User: The target is RNA polymerase sigma factor SigB from Bacillota: MSSASNKQLELWRQYTDTKNPAIKEQLIIEYSNIVKYIAGRLSIYFGSNVEYDDLIGYGIFGLIDAIEKFDINKGVKFETYASLRIRGSIIDSIRELDWVPSP

The starting nanobody, numbered sequentially along its chain, is: DVQLVESGGGLVHPGGSLRLSCAASGRTSSLKVMGWFRQAPGKDREFVAAIFLIRGNTYYADSVQGRFTISRDNDKNSVYLQMNSLKPEDTAVYYCAAGKSAALFILIEQYGYWGRGTQVTVSS

Predicted starting complex, target first:
């Protein structure tokens, strides 16, 4: 599932060369299915107390961070790198919402 | 049934500052995200900044990062855009927008409610 396409490789080359915000937006759209997948799994894990669309939004912060920090030349698949950051961003956001103050 | 009203636009010299306000009224309890978009003459409307209404997370377009700050009033459904170090390329009509979903909040299509806009002009 997580293999780069020719479109993905071209977007990455353009983004690396220019850091163009429009290309960054295209990368976000191109990889948004990873965010939806991870959010969906975590939504099942956390149950009905968490809205799916909110998890997607929190995951998009993680995806953006991954796009900005990823080095296409390091030989690691972007999807593998991004998945860790997306999951972390969602979980961190949920933990802050679920915080319970100690007496 | 959400109404958005922008204010605070105007004319400013390069390097100056402006603060935009957007007041949301009506059935605002379902809103998840508010943000600012802008449309320069001859260009498409583009994303500027967004704030998540529950947690307060913020995101900025690269062109304004470090210069603009979006914030909100916790007691009101109002958001603000503090614009510092303004440049002539910041000249645009600025629109407040709001949405019921935070998913893909950088995309204009996610926002169902819009203000009429306020003009910001940065003259050299």
């Amino acid at each position: 599932m997580s293999s780069a396409s020719n479109k993905q490789l071209e977007l990455w080359r353009q983004y690396t060369d220019t850091k163009n915000p429009a290309i960054k937006e295209q990368l976000i759209i191109e990889y948004s299915n990873i965010v939806k997948y991870i959010a969906g799994r975590l939504s099942i894990y956390f149950g009905s107390n968490v809205e799916y669309d909110d998890l997607i939004g929190y995951g998009i912060f993680g995806l953006i961070d991954a796009i900005e920090k990823f080095d296409i030349n390091k030989g690691v698949k972007f999807e593998t790198y991004a998945s860790l950051r997306i999951r972390g961003s969602i979980i961190d956001s949920i933990r802050e919402l679920d915080w319970v103050p100690s007496p | 049934d959400v109404q958005l009203v922008e204010s605070g636009g105007g004319l400013v010299h390069p390097g100056g500052s402006l603060r935009l306000s957007c007041a949301a009224s009506g059935r605002t309890s379902s809103l998840k995200v508010m943000g600012w978009f802008r449309q320069a003459p001859g260009k498409d409307r583009e994303f500027v900044a967004a704030i998540f209404l529950i947690r307060g997370n913020t995101y900025y377009a690269d062109s304004v990062q470090g210069r603009f700050t979006i914030s909100r009033d916790n007691d009101k459904n109002s958001v603000y855009l503090q614009m510092n170090s303004l440049k002539p390329e910041d000249t645009a009509v600025y629109y407040c927008a709001a949405g019921k979903s935070a998913a893909l909040f950088i995309l204009i299509e996610q926002y169902g409610y819009w203000g009429r806009g306020t003009q910001v002009t940065v003259s050299s």

All structures and binding outcomes here are computed predictions, not assay results.

With F52L, is the binder predicted to hold the target more firmly?

Advisor: Yes, more firmly. In CDR2, Phe52 lies against the target's Gly57, Tyr58 and Phe61. Leucine gives up Gly57 but keeps both aromatic partners, while binder Lys32 gains packing against target Asp54. A smaller hydrophobic side chain may fit these rings more comfortably. This becomes the baseline.

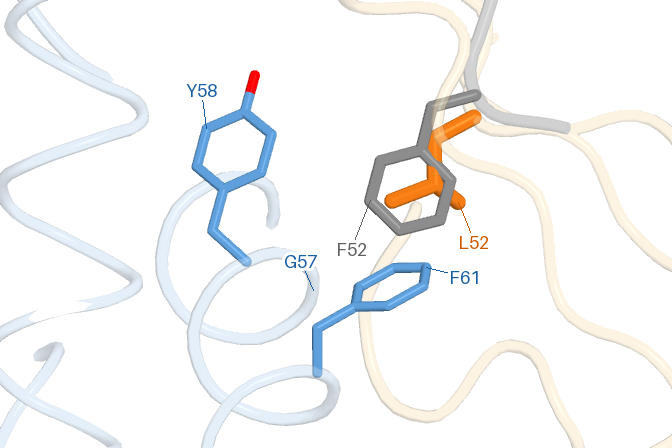
F52L near target Gly57, Tyr58 and Phe61, with the old side chain gray, the new one orange and target residues blue. Throughout, dashed lines are the polar contacts of just the one model drawn; a bond that most other predictions lack is treated as absent in the text.

User: Does R55F+L104D+F105L make a better or worse predicted binder?

Advisor: A far worse one, with no reliable placement on the target. The replacements remove binder Arg55's salt bridge to target Glu96 and hydrogen bond to Ser93, and alter two CDR3 residues touching target Ile60. Burying aspartate there is probably costly, but this step cannot separate the three effects.

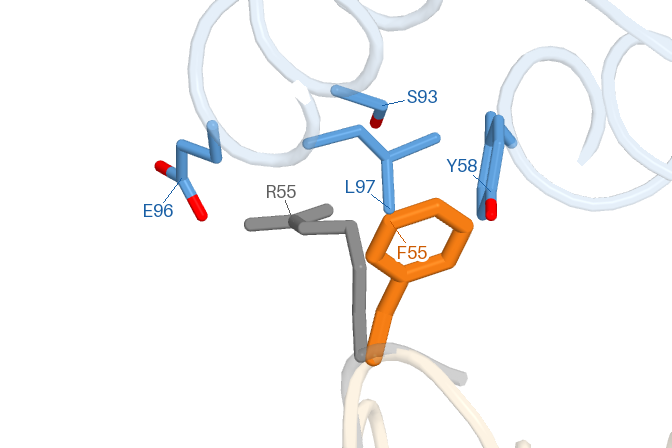
R55F near target Tyr58, Ser93, Glu96 and Leu97, overlaid on the baseline's pose.

User: Is I106K modelled as stronger or weaker than the baseline?

Advisor: Much weaker. Binder Ile106 rests on target Ile28, and with lysine the binding mode becomes uncertain. A charge probably suits this hydrophobic contact poorly.

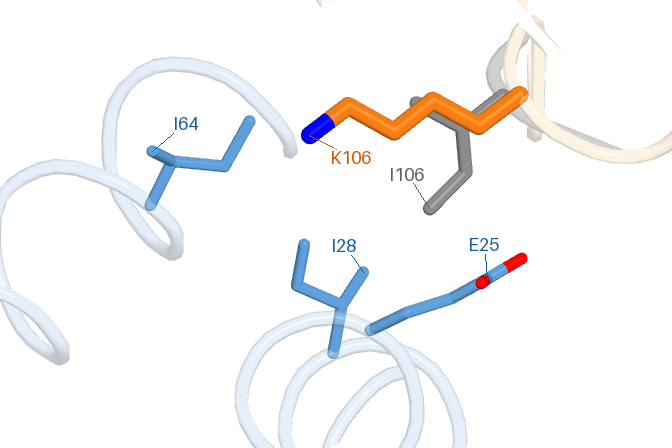
I106K near target Glu25, Ile28 and Ile64, overlaid on the baseline's pose.

User: Is the predicted effect of L104E enhancing, neutral or detrimental?

Advisor: Strongly detrimental. Binder Leu104 covers target Ile60, whereas the glutamate variant finds no convincing pose. Its carboxylate would likely shed water without adequate compensation.

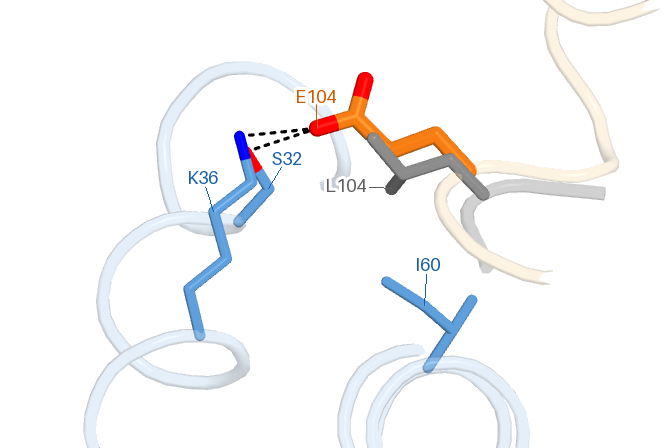
L104E near target Ser32, Lys36 and Ile60.

User: Is L52E expected to outperform the baseline?

Advisor: No, it falls far short and cannot be placed with confidence. Binder Leu52 touches target Tyr58 and Phe61, whose rings presumably favor a nonpolar neighbor over an acid.

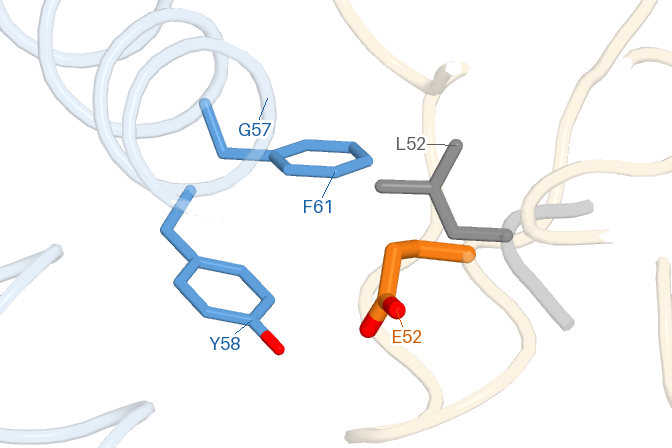
L52E near target Gly57, Tyr58 and Phe61.

User: Would L52M+Y59F+S101T tighten the predicted grip?

Advisor: No, it loosens greatly, leaving no dependable pose. In the baseline, binder Leu52 and Tyr59 flank target Phe61, and binder Ser101 hydrogen-bonds to target Asp53. Each replacement is chemically mild, and the contacts do not reveal which matters.

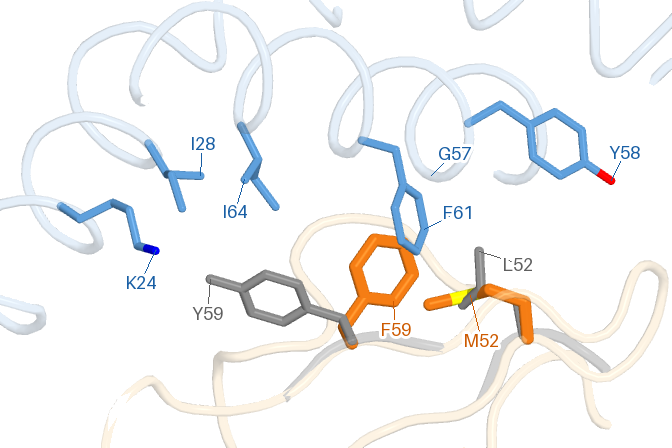
L52M and Y59F near target Tyr58, Phe61 and Ile64, overlaid on the baseline's pose.

User: Does A103V improve or worsen predicted binding?

Advisor: It worsens it, and the pose becomes doubtful. Binder Ala103 nestles against target Asp53 and Ile56, where a branched side chain may be too bulky.

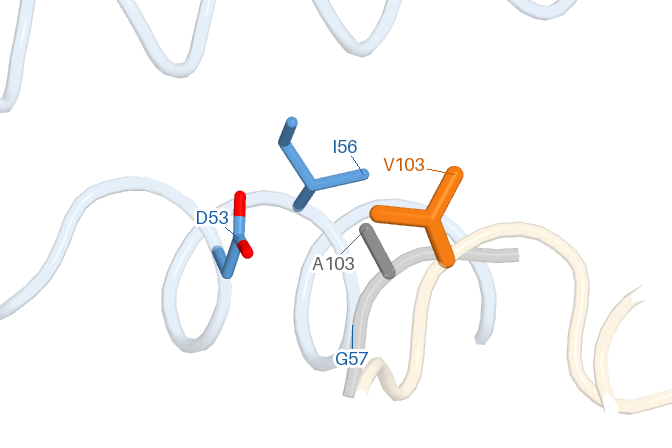
A103V near target Asp53, Ile56 and Gly57.

User: Does F105W come out stronger or weaker in the predictions?

Advisor: Much stronger. Binder Phe105 touches target Ile60 and Phe61. Tryptophan keeps both, extends to Gly57 and Ile64, and hydrogen-bonds to the Gly57 backbone. Glycine's lack of a side chain plausibly makes room for the larger ring and its NH donor. Binder Lys32 loses its packing on target Asp54, but the variant becomes the baseline.

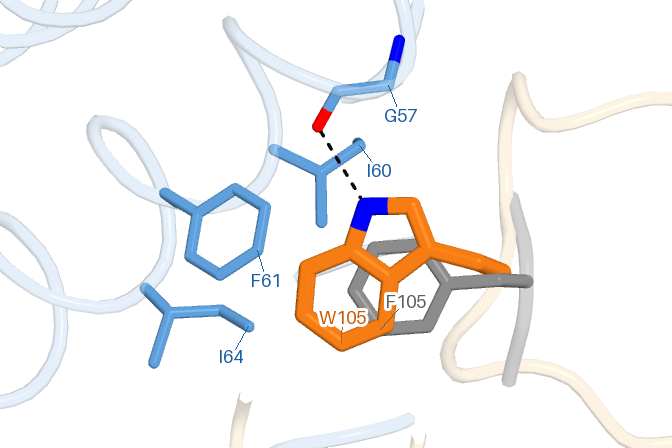
F105W near target Gly57, Ile60, Phe61 and Ile64.

User: How would you classify the computed effect of L52P+N57Y+T58N?

Advisor: Strongly detrimental. Binder Tyr57 reaches target Ser93, Glu96 and Leu97, hydrogen-bonding to Glu96, but abandons the Phe61 contact that asparagine made. Binder Pro52 and Asn58 have no stable partners. Binder Lys32 also loses its salt bridge to target Asp54, and binder Tyr59 leaves target Ile64. The new contacts apparently cannot repay such losses, though no single replacement can be blamed.

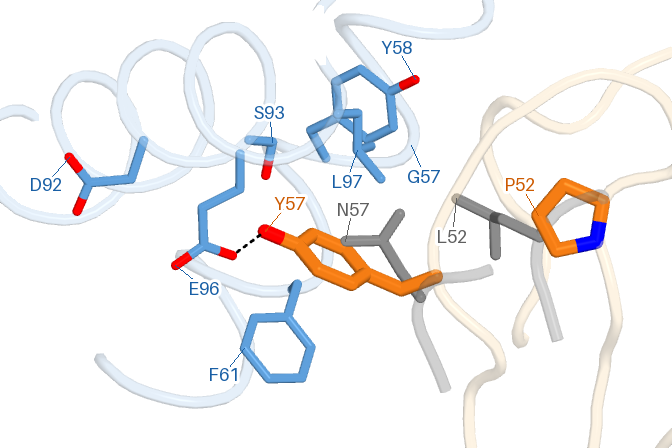
L52P and N57Y near target Tyr58, Phe61, Ser93, Glu96 and Leu97.

User: Does A102D beat the baseline in the predictions?

Advisor: No, it does far worse, without a trustworthy pose. Binder Ala102 only grazes target Asp53, Asp54 and Gly57, but an aspartate there would probably be repelled by the two acids.

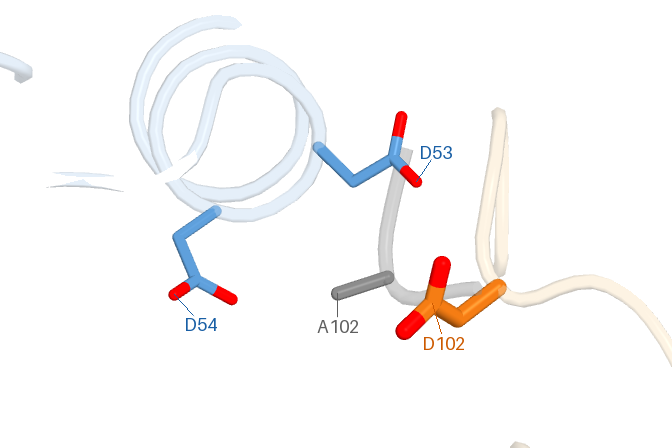
A102D near target Asp53 and Asp54.

User: With R55L+N57R+T58Y, is the modelled hold firmer?

Advisor: Yes, firmer. Binder Leu55 keeps arginine's contacts with target Tyr58, Ser93 and Leu97 and adds packing on Glu96. Binder Arg57 rests on target Phe61 as asparagine did, and binder Tyr58, like threonine, only brushes it. Leucine may suit its partly hydrophobic patch, but the gain belongs to the set, and all three carry forward.

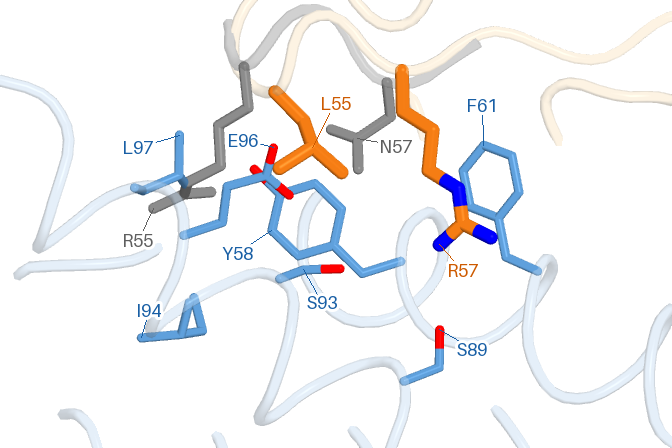
R55L and N57R near target Tyr58, Phe61, Ser93, Glu96 and Leu97.

User: Is A103Y predicted to be a better or worse binder?

Advisor: A worse one. Tyrosine retains target Asp53 and Ile56 and adds a hydrogen bond to Lys36, but loses the backbone hydrogen bond that binder Ala103 now makes with target Gly57. As with valine, extra bulk may prevent close seating of the loop.

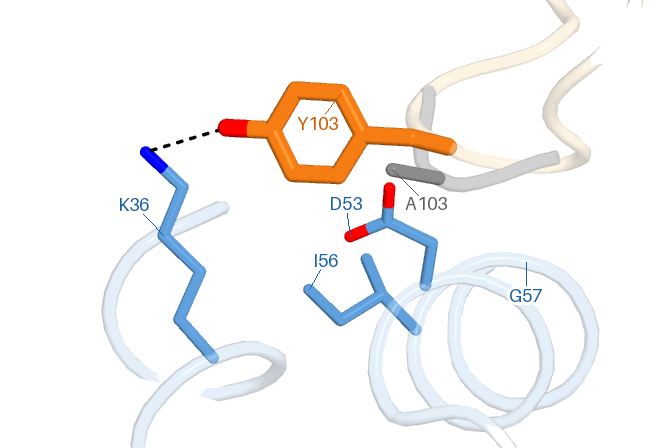
A103Y near target Lys36, Asp53, Ile56 and Gly57.

User: Is L55N+L104V+L107I expected to be stronger or weaker?

Advisor: Weaker. Binder Asn55 keeps only target Leu97 from leucine's patch. Binder Val104 still touches target Ile60, and binder Ile107 still touches target Glu25 and Ile29. Although binder Ile54 gains target Tyr58 and binder Arg57 hydrogen-bonds to target Ser93, reduced packing at 55 is a plausible, unisolated cause.

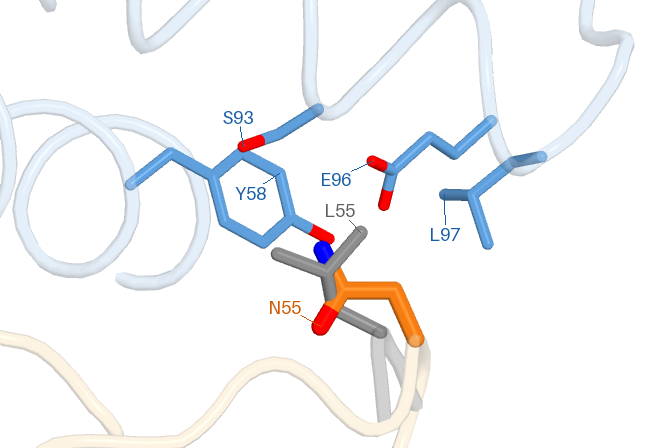
L55N near target Tyr58, Ser93, Glu96 and Leu97.

User: Is I54R enhancing, neutral or detrimental for predicted affinity?

Advisor: Neutral. Either side chain touches target Leu97, suggesting a tolerant position in CDR2. A new backbone hydrogen bond between binder Ala103 and target Asp53 brings no clear benefit, so the baseline keeps isoleucine.

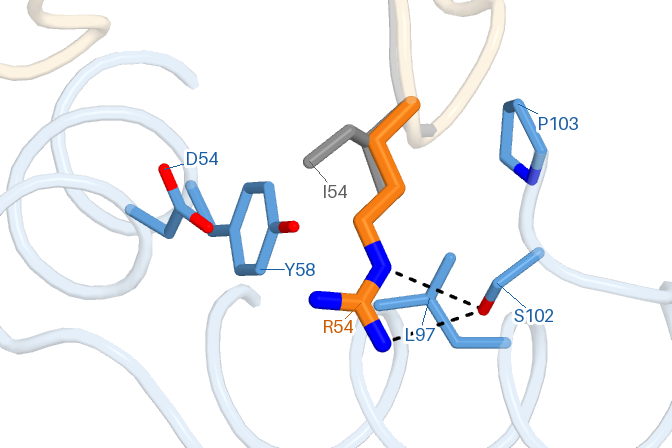
I54R near target Asp54, Tyr58 and Leu97.

User: Is R57M+A103I+L104Q predicted to surpass the baseline?

Advisor: No, it falls far below, and its placement is unreliable. The binder residues being replaced contact target Phe61, the Asp53 to Gly57 stretch, and Ile60, respectively. Bulk at 103 and polarity at 104 resemble earlier setbacks, but their shares remain unknown.

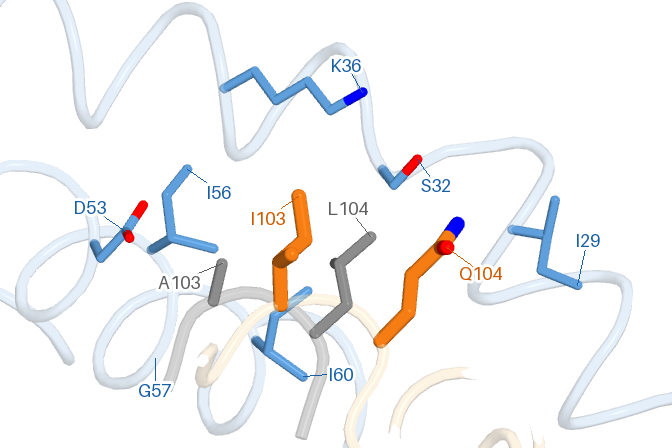
A103I and L104Q near target Asp53, Ile56, Gly57 and Ile60.

User: Would L104M give a firmer predicted hold?

Advisor: No, about as firm as before. Methionine preserves the contact with target Ile60 and also reaches Ser32. Staying hydrophobic seems to matter more than added reach, and the baseline keeps leucine.

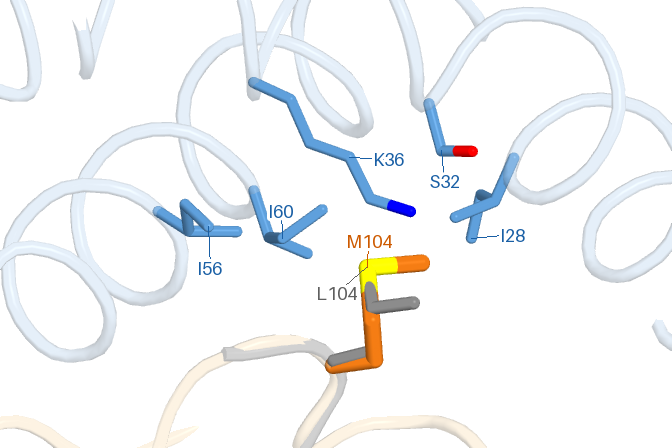
L104M near target Ser32 and Ile60.

User: Does Y59V make the modelled binder better or worse?

Advisor: Far worse. Binder Tyr59 reaches target Ile64, whereas valine touches Phe61 instead, and binder Leu52 loses target Tyr58. The long aromatic side chain may help position CDR2 as a whole.

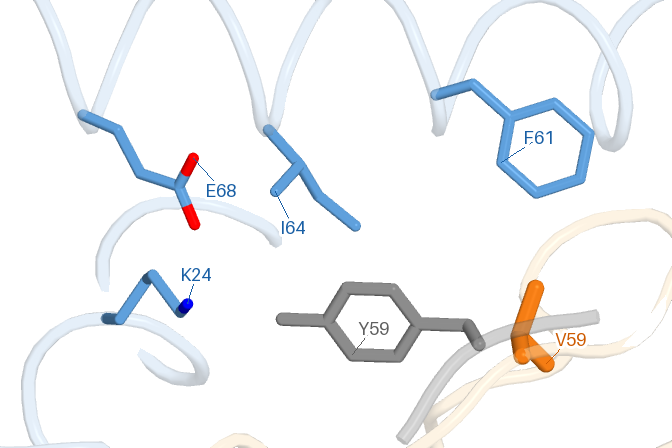
Y59V near target Phe61 and Ile64.

User: Is L104I stronger or weaker by prediction?

Advisor: Neither, it is equivalent. Isoleucine covers target Ile60 as leucine does, again suggesting that similarly sized hydrophobic residues are interchangeable here. The baseline stays.

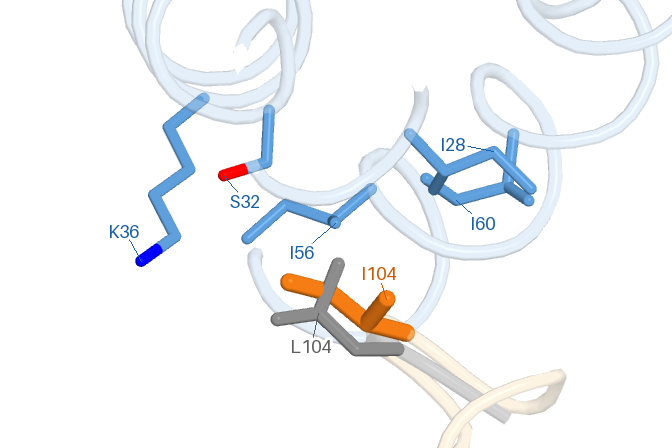
L104I near target Ile28, Ile56 and Ile60.

User: What class of predicted effect does R57T+Y59Q+I106V have?

Advisor: Strongly detrimental, with no well-defined pose. It shortens the binder side chains touching target Phe61 and Ile28 and removes the ring touching Ile64. The result agrees with a need for Tyr59 but does not isolate it.

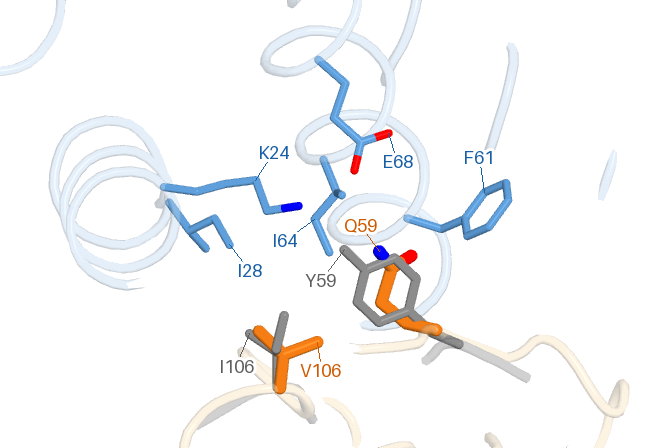
Y59Q and I106V near target Ile28, Phe61 and Ile64.

User: Which design is best overall?

Advisor: The one carrying F52L+R55L+N57R+T58Y+F105W has a confidently modelled interface and is predicted to bind far better than the start: DVQLVESGGGLVHPGGSLRLSCAASGRTSSLKVMGWFRQAPGKDREFVAAILLILGRYYYADSVQGRFTISRDNDKNSVYLQMNSLKPEDTAVYYCAAGKSAALWILIEQYGYWGRGTQVTVSS

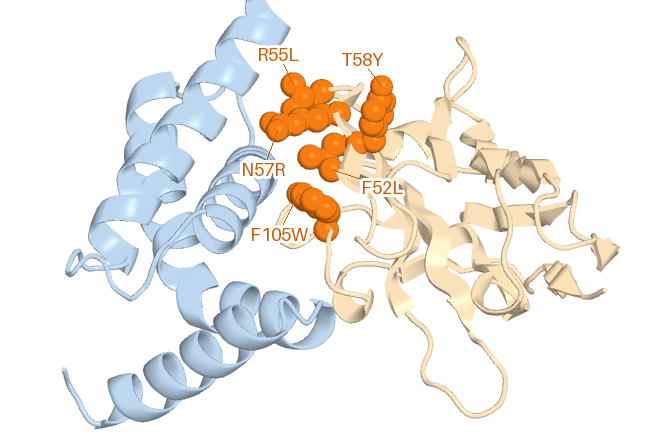
The final complex, with the target pale blue, the binder pale orange and side chains that differ from the start as orange spheres.

User: What does this target want from a binder?

Advisor: The predictions favor close, mostly hydrophobic coverage of the target helix bearing Gly57, Tyr58, Ile60, Phe61 and Ile64. In the binder's CDR3, that means tryptophan at 105 for packing and a backbone hydrogen bond, a small alanine at 103, and leucine, isoleucine or methionine at 104. Binder Ile106 and Leu107 extend the coverage to target Ile28 and Ile29.

In CDR2, they favor leucine at 52 and tyrosine at 59. Leu55, Arg57 and Tyr58 are supported as a group, while 54 accepts isoleucine or arginine. The best design also keeps salt bridges from binder Lys32 to target Glu51 and Asp54 and from binder Asp62 to target Lys24, plus a hydrogen bond from binder Ser101 to target Asp53, though none is tested alone.

The predictions disfavor acids at binder positions 52, 102 and 104, lysine at 106, added bulk at 103, and trading the ring at 59 for a short side chain.